# Substitutions in an antibody Fv designed against a nucleotidyltransferase domain protein

The target is a nucleotidyltransferase domain protein from the Terrabacteria group: MKGGVFMVYSISDLKNLIIPIIKKYKAENAILFGSHARNQATSDSDIDLIVIGGNTFDPTDIFAIAEDLYEQSGKKVDVYEINEINENTPLYFSIMKEGIRLE

The starting binder is an antibody Fv: VH: EVQLVESGAEVKKPGSSVKVSCKASGGNFSRYEISWVRQAPGQGLEWMGRILIFFGNTRYAQKFQGRVTITADESTSTAYMELSSLRSEDTAVYYCARDNRITESSYMDYWGQGTTVTVSS VL: QSALTQPASVSGSLGQSVTISCTGTSSDVGNLYNVSWYQQHPGKAPNLMIYDTNRASGVSNRFSGSKSGNTASLTISGLQAEDEADYYCSSLTSNLQWVFGGGTKLTVL

Backbone model:
């Protein structure tokens, strides 16, 4: 049972976990969204993350980022690259409203 | 109150570049979308491009793709537009404006005062 | 791809009403994002008047916007001398490109 060990990460904890890992892969920033950004996460919630890669970032490295985050946190992290997000969708507008930029 | 204040007028030679600044006050600049719109003498309004500051993404009108670069500096709450390879037909007033894109509404609610750029030999 | 079409000029007498039209294709203008209207006096920046059919903050109720099909309309009632200006409609296309109409010069007689 994983919920008791890593109940719900605070935003500060998520920054400390996520920022070093995305920088390892040369990403510029990340945006937290979903239940953690809405302060509605439970112990069973996945962490939803958008990586803002920048010029030197290889977009396929989002898979390595997700693996590293799981190895360090024990929580599943759903990682997306910013160019996967369609600006014409309700998801985009919800991220603009509720998203937390980690840096 | 949101205000956008642009840099001063420029006189440029053909082939050079110009960089116009747009300083914002009164609001959360990191959540702004900033567009650049120009107006040649006696002509209408022409959209050039915009930046989504939160994401760092830009989008340019096809006419200006390859010549225009839009950036932002969050530490100074300033957006920039740089237009390269200037020609006489680039003589215009250049405005910055804050866009709003919400599912059923699209509009530009705050405008800078305009920057006159004159390109002459 | 379509542009927004406005008449080049309209005129009206003091106290009358005028309507300025803005027409585009249904796929780019009327179906995805609504039209907004801007007033521009000589030498000044554009000023937002109407977005969709709503008045921007501080805009007189003499200004109203409407839309039917591919056409948006700006109506100015009770014309006053200071209404003499250029008026632009604008919309955001489905490709996230802003387009402006060619502008309408309103003359108050």
């Amino acid at each position: 049972m994983k919920g008791g060990v890593f109940m719900v990460y605070s935003i500060s904890d998520l920054k400390n976990l996520i920022i070093p890992i995305i920088k390892k892969y040369k990403a510029e920033n990340a945006i937290l969204f979903g239940s953690h950004a809405r302060n509605q996460a439970t112990s069973d919630s996945d962490i939803d993350l958008i990586v803002i890669g920048g010029n030197t970032f290889d977009p396929t490295d989002i898979f390595a980022i997700a693996e590293d985050l799981y190895e360090q946190s024990g929580k599943k992290v759903d990682v997306y690259e910013i160019n996967e997000i369609n600006e014409n969708t309700p998801l985009y507008f919800s991220i603009m409203k509720e998203g937390i930029r980690l840096e | 109150e949101v205000q956008l204040v642009e840099s001063g007028a420029e006189v440029k030679k053909p082939g050079s570049s110009v960089k116009v600044s747009c300083k914002a006050s009164g609001g959360n600049f990191s959540r702004y979308e900033i567009s650049w719109v120009r107006q040649a003498p006696g002509q209408g309004l022409e959209w050039m491009g915009r930046i989504l500051i939160f994401f760092g993404n830009t989008r340019y009108a096809q006419k200006f793709q390859g010549r225009v670069t839009i950036t932002a500096d969050e530490s100074t709450s300033t957006a920039y537009m740089e237009l390269s390879s200037l020609r006489s037909e680039d003589t215009a007033v250049y405005y910055c404006a804050r866009d709003n894109r919400i599912t059923e509404s699209s509009y530009m609610d705050y405008w800078g005062q305009g920057t006159t750029v004159t390109v002459s030999s | 791809q379509s542009a927004l079409t406005q008449p080049a000029s309209v005129s009206g007498s003091l106290g009358q009403s005028v309507t300025i039209s803005c027409t585009g294709t249904s796929s780019d203008v009327g179906n995805l994002y609504n039209v907004s209207w801007y007033q521009q006096h000589p030498g000044k920046a554009p000023n937002l008047m109407i977005y969709d059919t709503n008045r921007a903050s501080g805009v007189s109720n003499r200004f109203s916007g409407s839309k039917s099909g591919n056409t948006a309309s700006l109506t100015i009632s009770g014309l006053q001398a200071e209404d003499e200006a250029d008026y632009y409609c604008s919309s955001l296309t489905s490709n996230l490109q802003w387009v402006f109409g060619g502008g309408t010069k309103l003359t108050v007689l």

Binder residues are marked HC (heavy chain) or LC (light chain), and numbering is sequential along each chain. Every structure and outcome here reflects a computed picture of the complex, and none is a laboratory measurement.

The site combines a hydrophobic patch, formed by target Ile31, Ile82 and the helical residues Tyr92, Phe93, Ile95 and Met96, with charged loop residues, target Glu87 and Arg101. In the starting design, HC Leu52, Phe54 and Phe55 of CDR-H2 cover the patch, while HC Arg31 hydrogen-bonds to the target backbone. HC Arg50, Arg59 and Arg101 form salt bridges with target Glu87, and HC Glu74 pairs with target Arg101. This design serves as the first lead.

## 1. HC Phe54Gln/Arg101Ile

HC Phe54Gln/Arg101Ile ranks far lower than the starting design and is dropped. Originally, HC Phe54 lies against target Ile31, Met96, Gly99 and Arg101, while HC Arg101 in CDR-H3 engages target Glu87, Tyr92 and Phe93. The variant cannot be placed reliably on the target. Losing either the aromatic ring or the charge could be responsible.

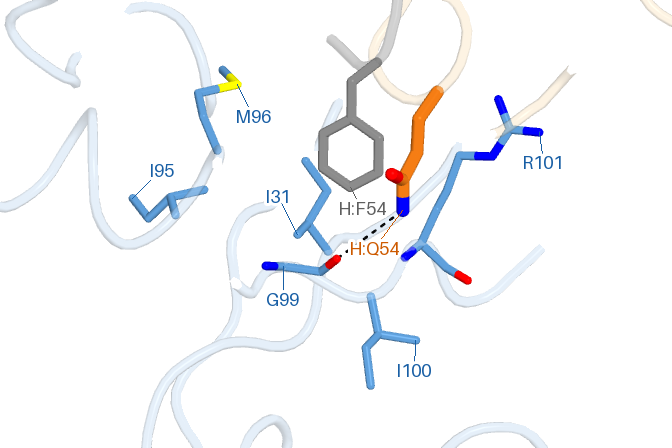
HC Phe54Gln is shown with the old side chain in gray, the new one in orange, and target residues including Ile31, Met96 and Arg101 in blue. These views use one predicted model apiece and draw its polar contacts as dashes; the description keeps to bonds found in a majority of the models.

## 2. HC Arg50Tyr

The predicted effect of HC Arg50Tyr is neutral, and the current lead keeps arginine. At this CDR-H2 position, a salt bridge to target Glu87 becomes a hydrogen bond to the same residue. A neutral donor may suffice because HC Arg59 and Arg101 still supply positive charge nearby.

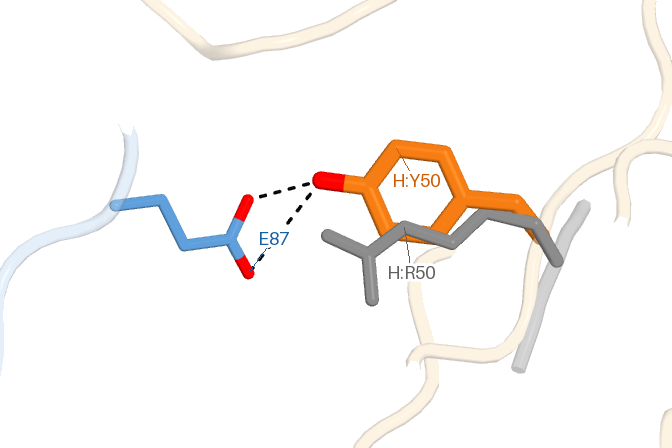
HC Arg50Tyr is shown beside target Glu87.

## 3. HC Leu52Ile

HC Leu52Ile gives a better predicted binder, which becomes the current lead. Leucine at this CDR-H2 position contacts only target Tyr92, whereas isoleucine also reaches Glu87 and Met96. The side chains are equal in size, so the gain probably comes from shape, with branching nearer the backbone fitting this surface more closely.

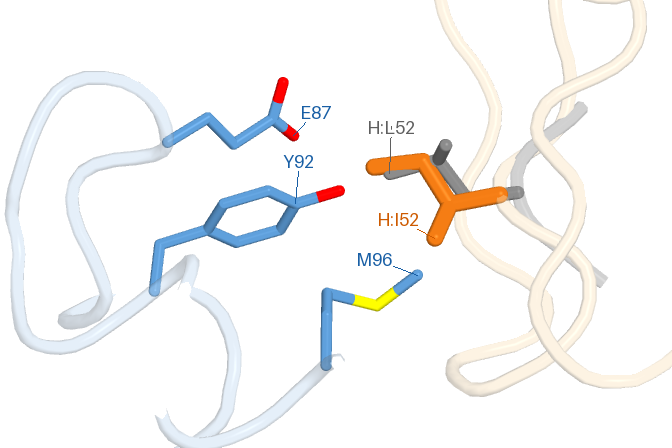
HC Leu52Ile is shown with target Glu87, Tyr92 and Met96.

## 4. HC Phe54Ile

HC Phe54Ile is predicted to destabilize the complex severely and is not kept. In the current lead, the phenylalanine sits among target Ile31, Met96, Gly99, Ile100 and Arg101, with its backbone hydrogen-bonded to the last of these. No dependable binding mode emerges with isoleucine. Hydrophobicity alone therefore seems insufficient, and the broad, flat ring is probably needed. Its loss could also account for design 1.

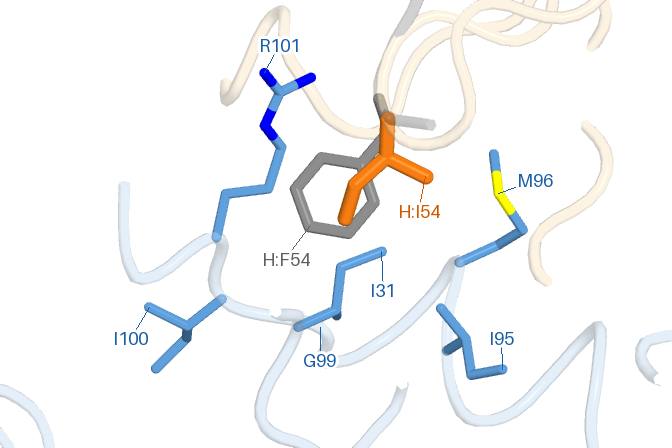
HC Phe54Ile is shown among target Ile31, Met96, Gly99 and Arg101.

## 5. HC Asn28Ser

HC Asn28Ser ranks about level with the current lead, which stays unchanged. Neither residue at this CDR-H1 position makes a persistent contact with the target, consistent with the neutral result. Elsewhere, HC Ile53 gains a backbone hydrogen bond to target Arg101 without evident benefit.

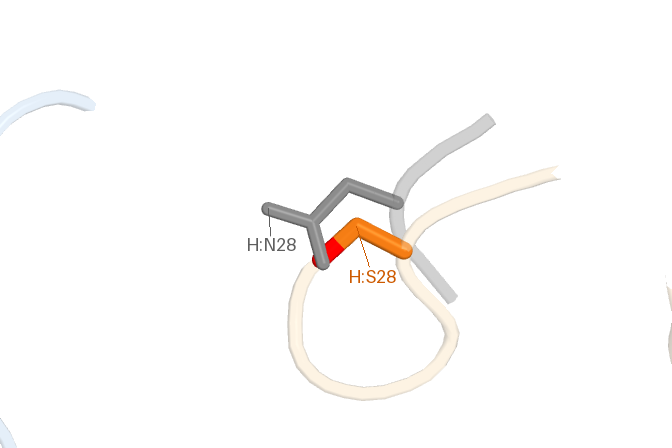
HC Asn28Ser is shown with no target residue near enough to draw.

## 6. LC Leu96Ile

LC Leu96Ile leaves predicted binding essentially unchanged and is not carried forward. Both isomers rest against target Glu87 and Asn88 from CDR-L3, and HC Thr103 gains a contact with target Phe93. Unlike the same exchange in design 3, this one brings the substituted residue no new partners, which may explain the difference.

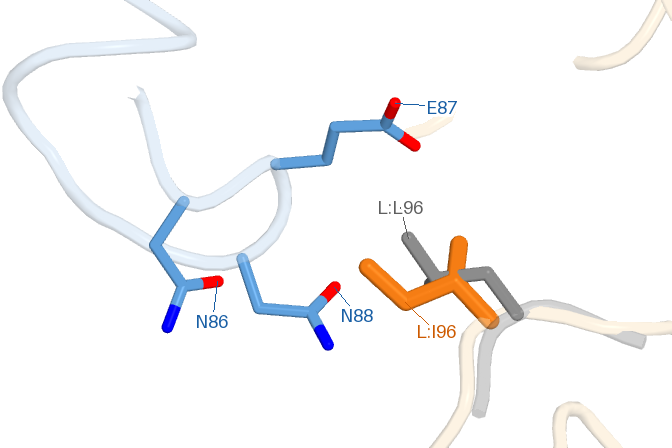
LC Leu96Ile is shown next to target Asn86, Glu87 and Asn88.

## 7. HC Arg50Lys/Arg101Pro

HC Arg50Lys/Arg101Pro ranks far higher, and both substitutions enter the current lead. HC Lys50 preserves the salt bridge to target Glu87. HC Arg101 had been hydrogen-bonded to target Tyr92 and the Glu87 backbone; proline gives up those bonds and lies against target Tyr92, Phe93 and Met96. HC Phe55 also reaches target Ile85 and HC Glu104 meets target Phe93, although HC Glu33 comes close to the like charge of target Glu87.

A compact, nonpolar ring plausibly suits the helix face and may stiffen CDR-H3. This design alone cannot divide the credit between the substitutions.

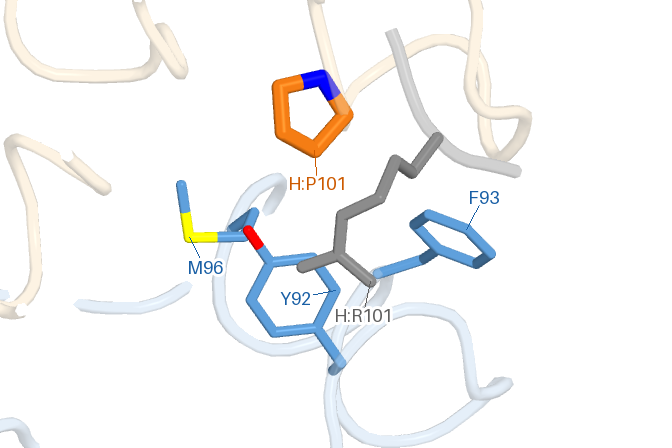
HC Arg101Pro is shown with target Tyr92, Phe93 and Met96, with the old binder overlaid on the new pose.

## 8. HC Ile52Tyr

The predicted effect of HC Ile52Tyr is strongly negative, so isoleucine stays. Tyrosine still contacts target Glu87 and Tyr92 and adds a hydrogen bond to Glu87, but it loses Met96. The salt bridge from HC Lys50 to target Glu87 also disappears, as does the contact of HC Phe55 with target Ile85. The larger ring probably displaces its neighbors at a cost that the hydrogen bond cannot repay.

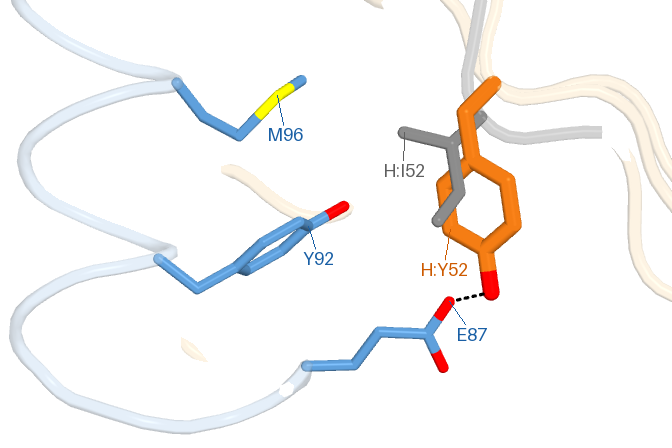
HC Ile52Tyr is shown against target Glu87, Tyr92 and Met96.

## 9. HC Arg31His/Glu33Leu

HC Arg31His/Glu33Leu, in CDR-H1, is a poorer predicted binder and is set aside. HC Arg31 hydrogen-bonds to the backbone of target Met96 and Gly99, whereas histidine merely rests against Met96. HC Leu33 replaces the like-charge approach to target Glu87 with packing, but forfeits a hydrogen bond to target Tyr92. HC Ile52 and Phe54 also lose some contacts. The lost interactions appear to outweigh any relief of repulsion, though the two substitutions cannot be judged separately.

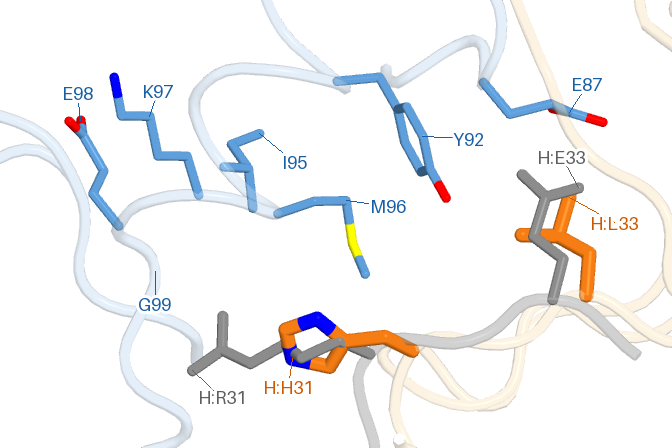
HC Arg31His/Glu33Leu is shown with target Glu87, Tyr92, Met96 and Gly99.

## 10. HC Arg31Ser/Arg59Lys

With HC Arg31Ser/Arg59Lys, the design ranks much lower, and the current lead stands. The modelled complex is too uncertain to assign contacts. Serine is probably too short to reproduce the bonds from HC Arg31 to the target backbone. Lysine retains the charge of HC Arg59 in CDR-H2 but may not match its packing and salt bridge with target Glu87. Either change could contribute.

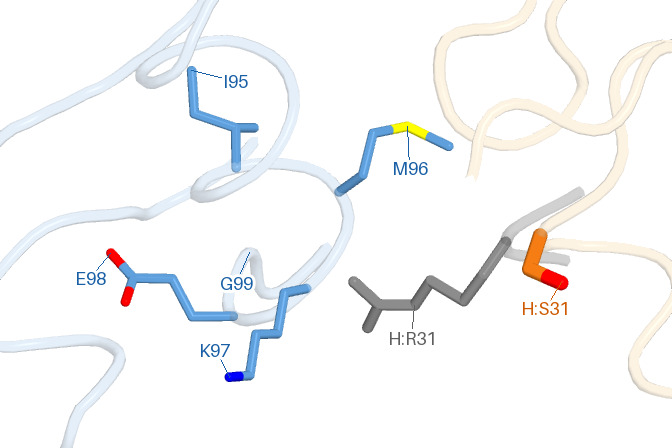
HC Arg31Ser is shown near target Ile95 through Gly99.

## 11. HC Ile102Thr

HC Ile102Thr is predicted to destabilize the complex and is rejected. The CDR-H3 isoleucine lies along target Lys97, while threonine only grazes target Phe93. HC Thr103 replaces HC Glu104 against Phe93, and HC Pro101 loses target Tyr92 and Met96. The larger, nonpolar isoleucine may help hold the loop against the helix.

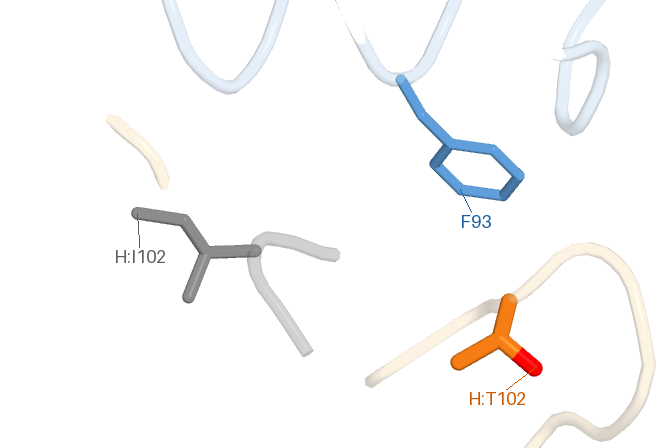
HC Ile102Thr is shown near target Phe93, with the old binder overlaid on the new pose.

## 12. HC Asn57Asp/Pro101Thr

HC Asn57Asp/Pro101Thr yields a much poorer predicted binder, and neither substitution is kept. HC Asn57 in CDR-H2 only brushes target Ile82 and Asn83, and aspartate remains marginal, near Asn83. HC Thr101 keeps target Phe93 but loses Tyr92 and Met96, and other losses include the hydrogen bond from LC Asn34 to target Asn88. Reduced helix coverage and added negative charge near target Glu87 are both plausible causes.

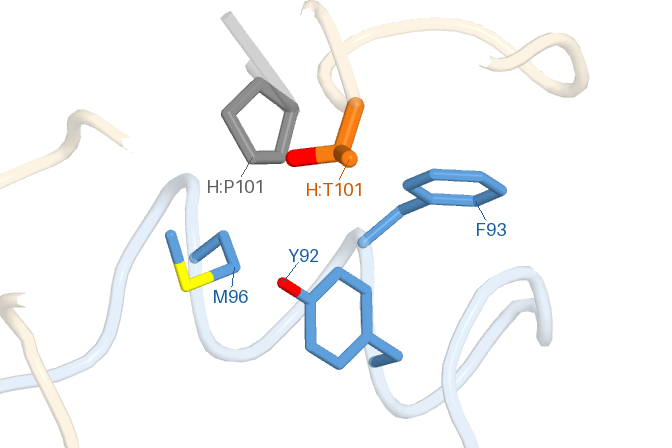
HC Pro101Thr is shown with target Tyr92, Phe93 and Met96.

## 13. HC Asn57Lys

HC Asn57Lys is predicted to stabilize the complex and joins the current lead. Where asparagine hardly reaches the target, lysine forms a hydrogen bond with target Asn83 and a salt bridge with Glu87. The close approach of HC Glu33 to target Glu87 also disappears. Added length and positive charge probably both help at this polar edge of the site.

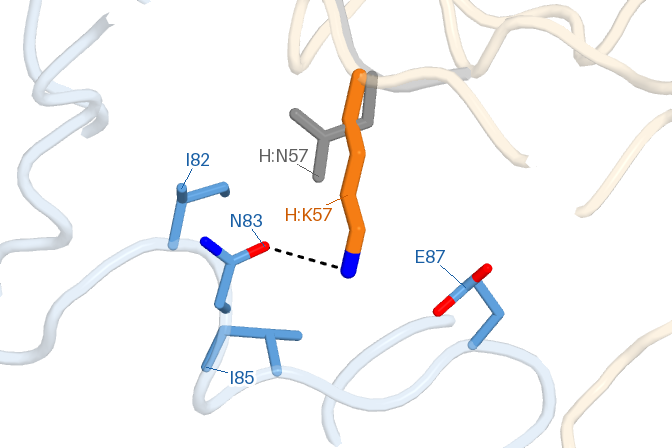
HC Asn57Lys is shown with target Ile82, Asn83, Ile85 and Glu87.

## 14. HC Pro101Leu

HC Pro101Leu ranks far lower than the current lead, which retains proline. Like threonine in design 12, leucine contacts target Phe93 but not Tyr92 or Met96. HC Ile52 also parts from target Tyr92, and HC Ile102 from target Lys97. Because this is a single substitution between nonpolar residues, it suggests that the ring shape or backbone constraint of proline is what matters.

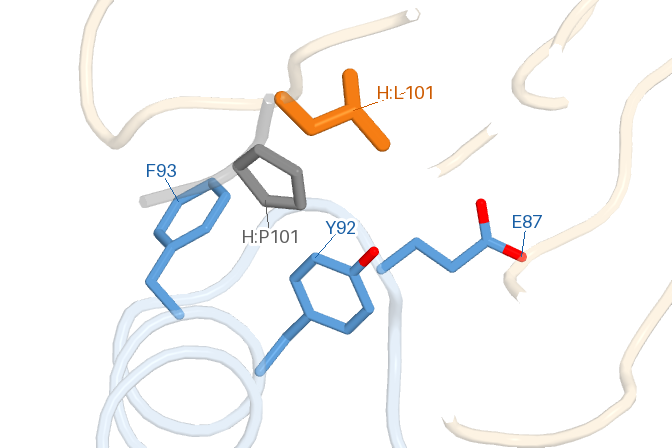
HC Pro101Leu is shown with target Glu87, Tyr92 and Phe93, with the old binder overlaid on the new pose.

## 15. HC Ile102Asp/Glu104Met

For HC Ile102Asp/Glu104Met, the predicted effect is negative, and the current lead is unchanged. Both original CDR-H3 residues engage target Lys97, isoleucine through packing and glutamate through a salt bridge. Their replacements only skim target Phe93, so the relocated negative charge does not restore the ion pair. Releasing Lys97 probably contributes, as in design 11, but the share due to methionine is unknown.

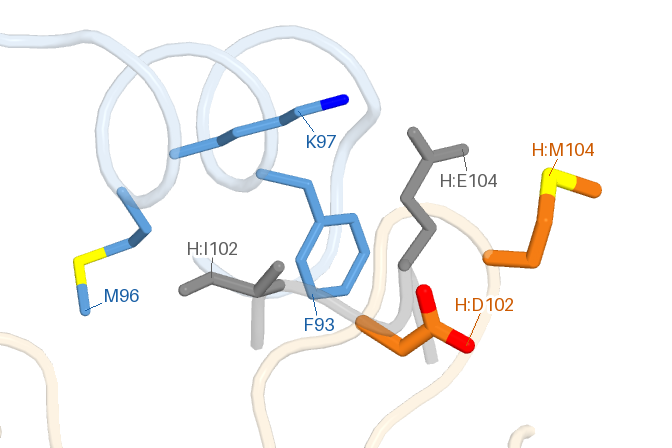
HC Ile102Asp/Glu104Met is shown with target Phe93, Met96 and Lys97.

## 16. HC Arg31Lys

HC Arg31Lys ranks lower and is not adopted. Lysine contacts target Met96 and keeps the hydrogen bond to its backbone, but loses the bond to Gly99. The salt bridge from HC Lys57 to target Glu87 is also lost. Charge alone seems insufficient: the branched guanidinium of arginine can span separate backbone carbonyls, a reading consistent with designs 9 and 10.

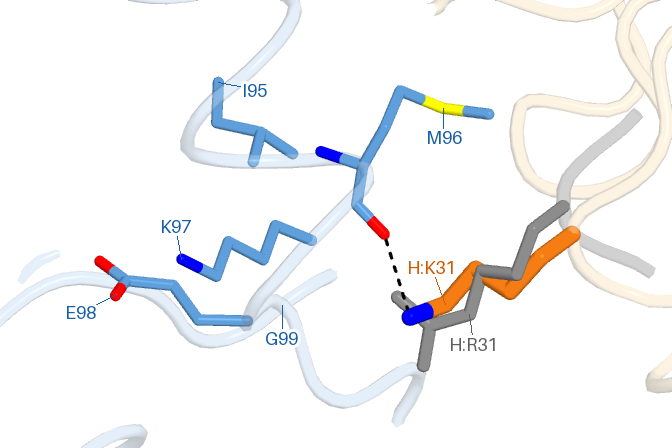
HC Arg31Lys is shown beside target Ile95 through Gly99.

## The final design and what the target favors

The best design overall is design 13, which carries HC Arg50Lys/Leu52Ile/Asn57Lys/Arg101Pro. It ranks far higher than the start, and its interface is predicted with confidence.

Its sequence is: VH: EVQLVESGAEVKKPGSSVKVSCKASGGNFSRYEISWVRQAPGQGLEWMGKIIIFFGKTRYAQKFQGRVTITADESTSTAYMELSSLRSEDTAVYYCARDNPITESSYMDYWGQGTTVTVSS VL: QSALTQPASVSGSLGQSVTISCTGTSSDVGNLYNVSWYQQHPGKAPNLMIYDTNRASGVSNRFSGSKSGNTASLTISGLQAEDEADYYCSSLTSNLQWVFGGGTKLTVL

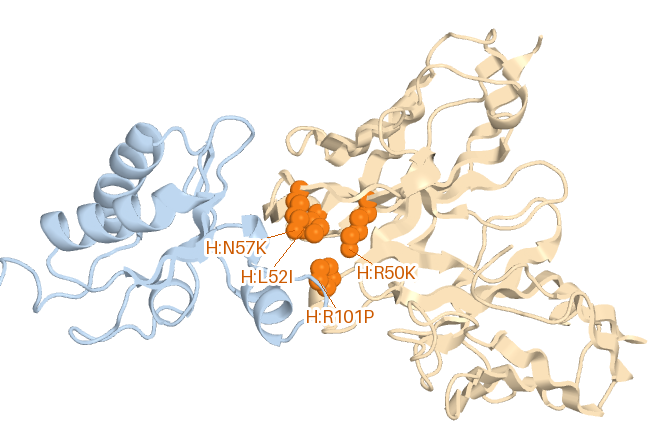
The final complex is shown with the target in pale blue, the binder in pale orange, and side chains that differ from the start as orange spheres.

The predictions favor closely fitted nonpolar side chains over the patch around target Tyr92 and Met96: isoleucine at HC 52, phenylalanine at HC 54 and proline at HC 101. HC Phe55 also contacts this patch broadly, although no design varies it.

Around that core, they favor arginine at HC 31 for the target backbone, and HC Ile102 and Glu104 beside target Lys97. Target Glu87 is met by positive side chains at HC 50, 57 and 59, with the clearest evidence for lysine at HC 57. The substitutions tried at HC 28 and LC 96 make little difference.

The predictions argue against removing the ring at HC 54, placing a bulky aromatic at HC 52, replacing HC Pro101 or Arg31, and making HC 102 polar. At HC 31, 54 and 101, even a substitute of similar charge or hydrophobicity ranks lower, so side-chain shape appears to matter as well as chemical class.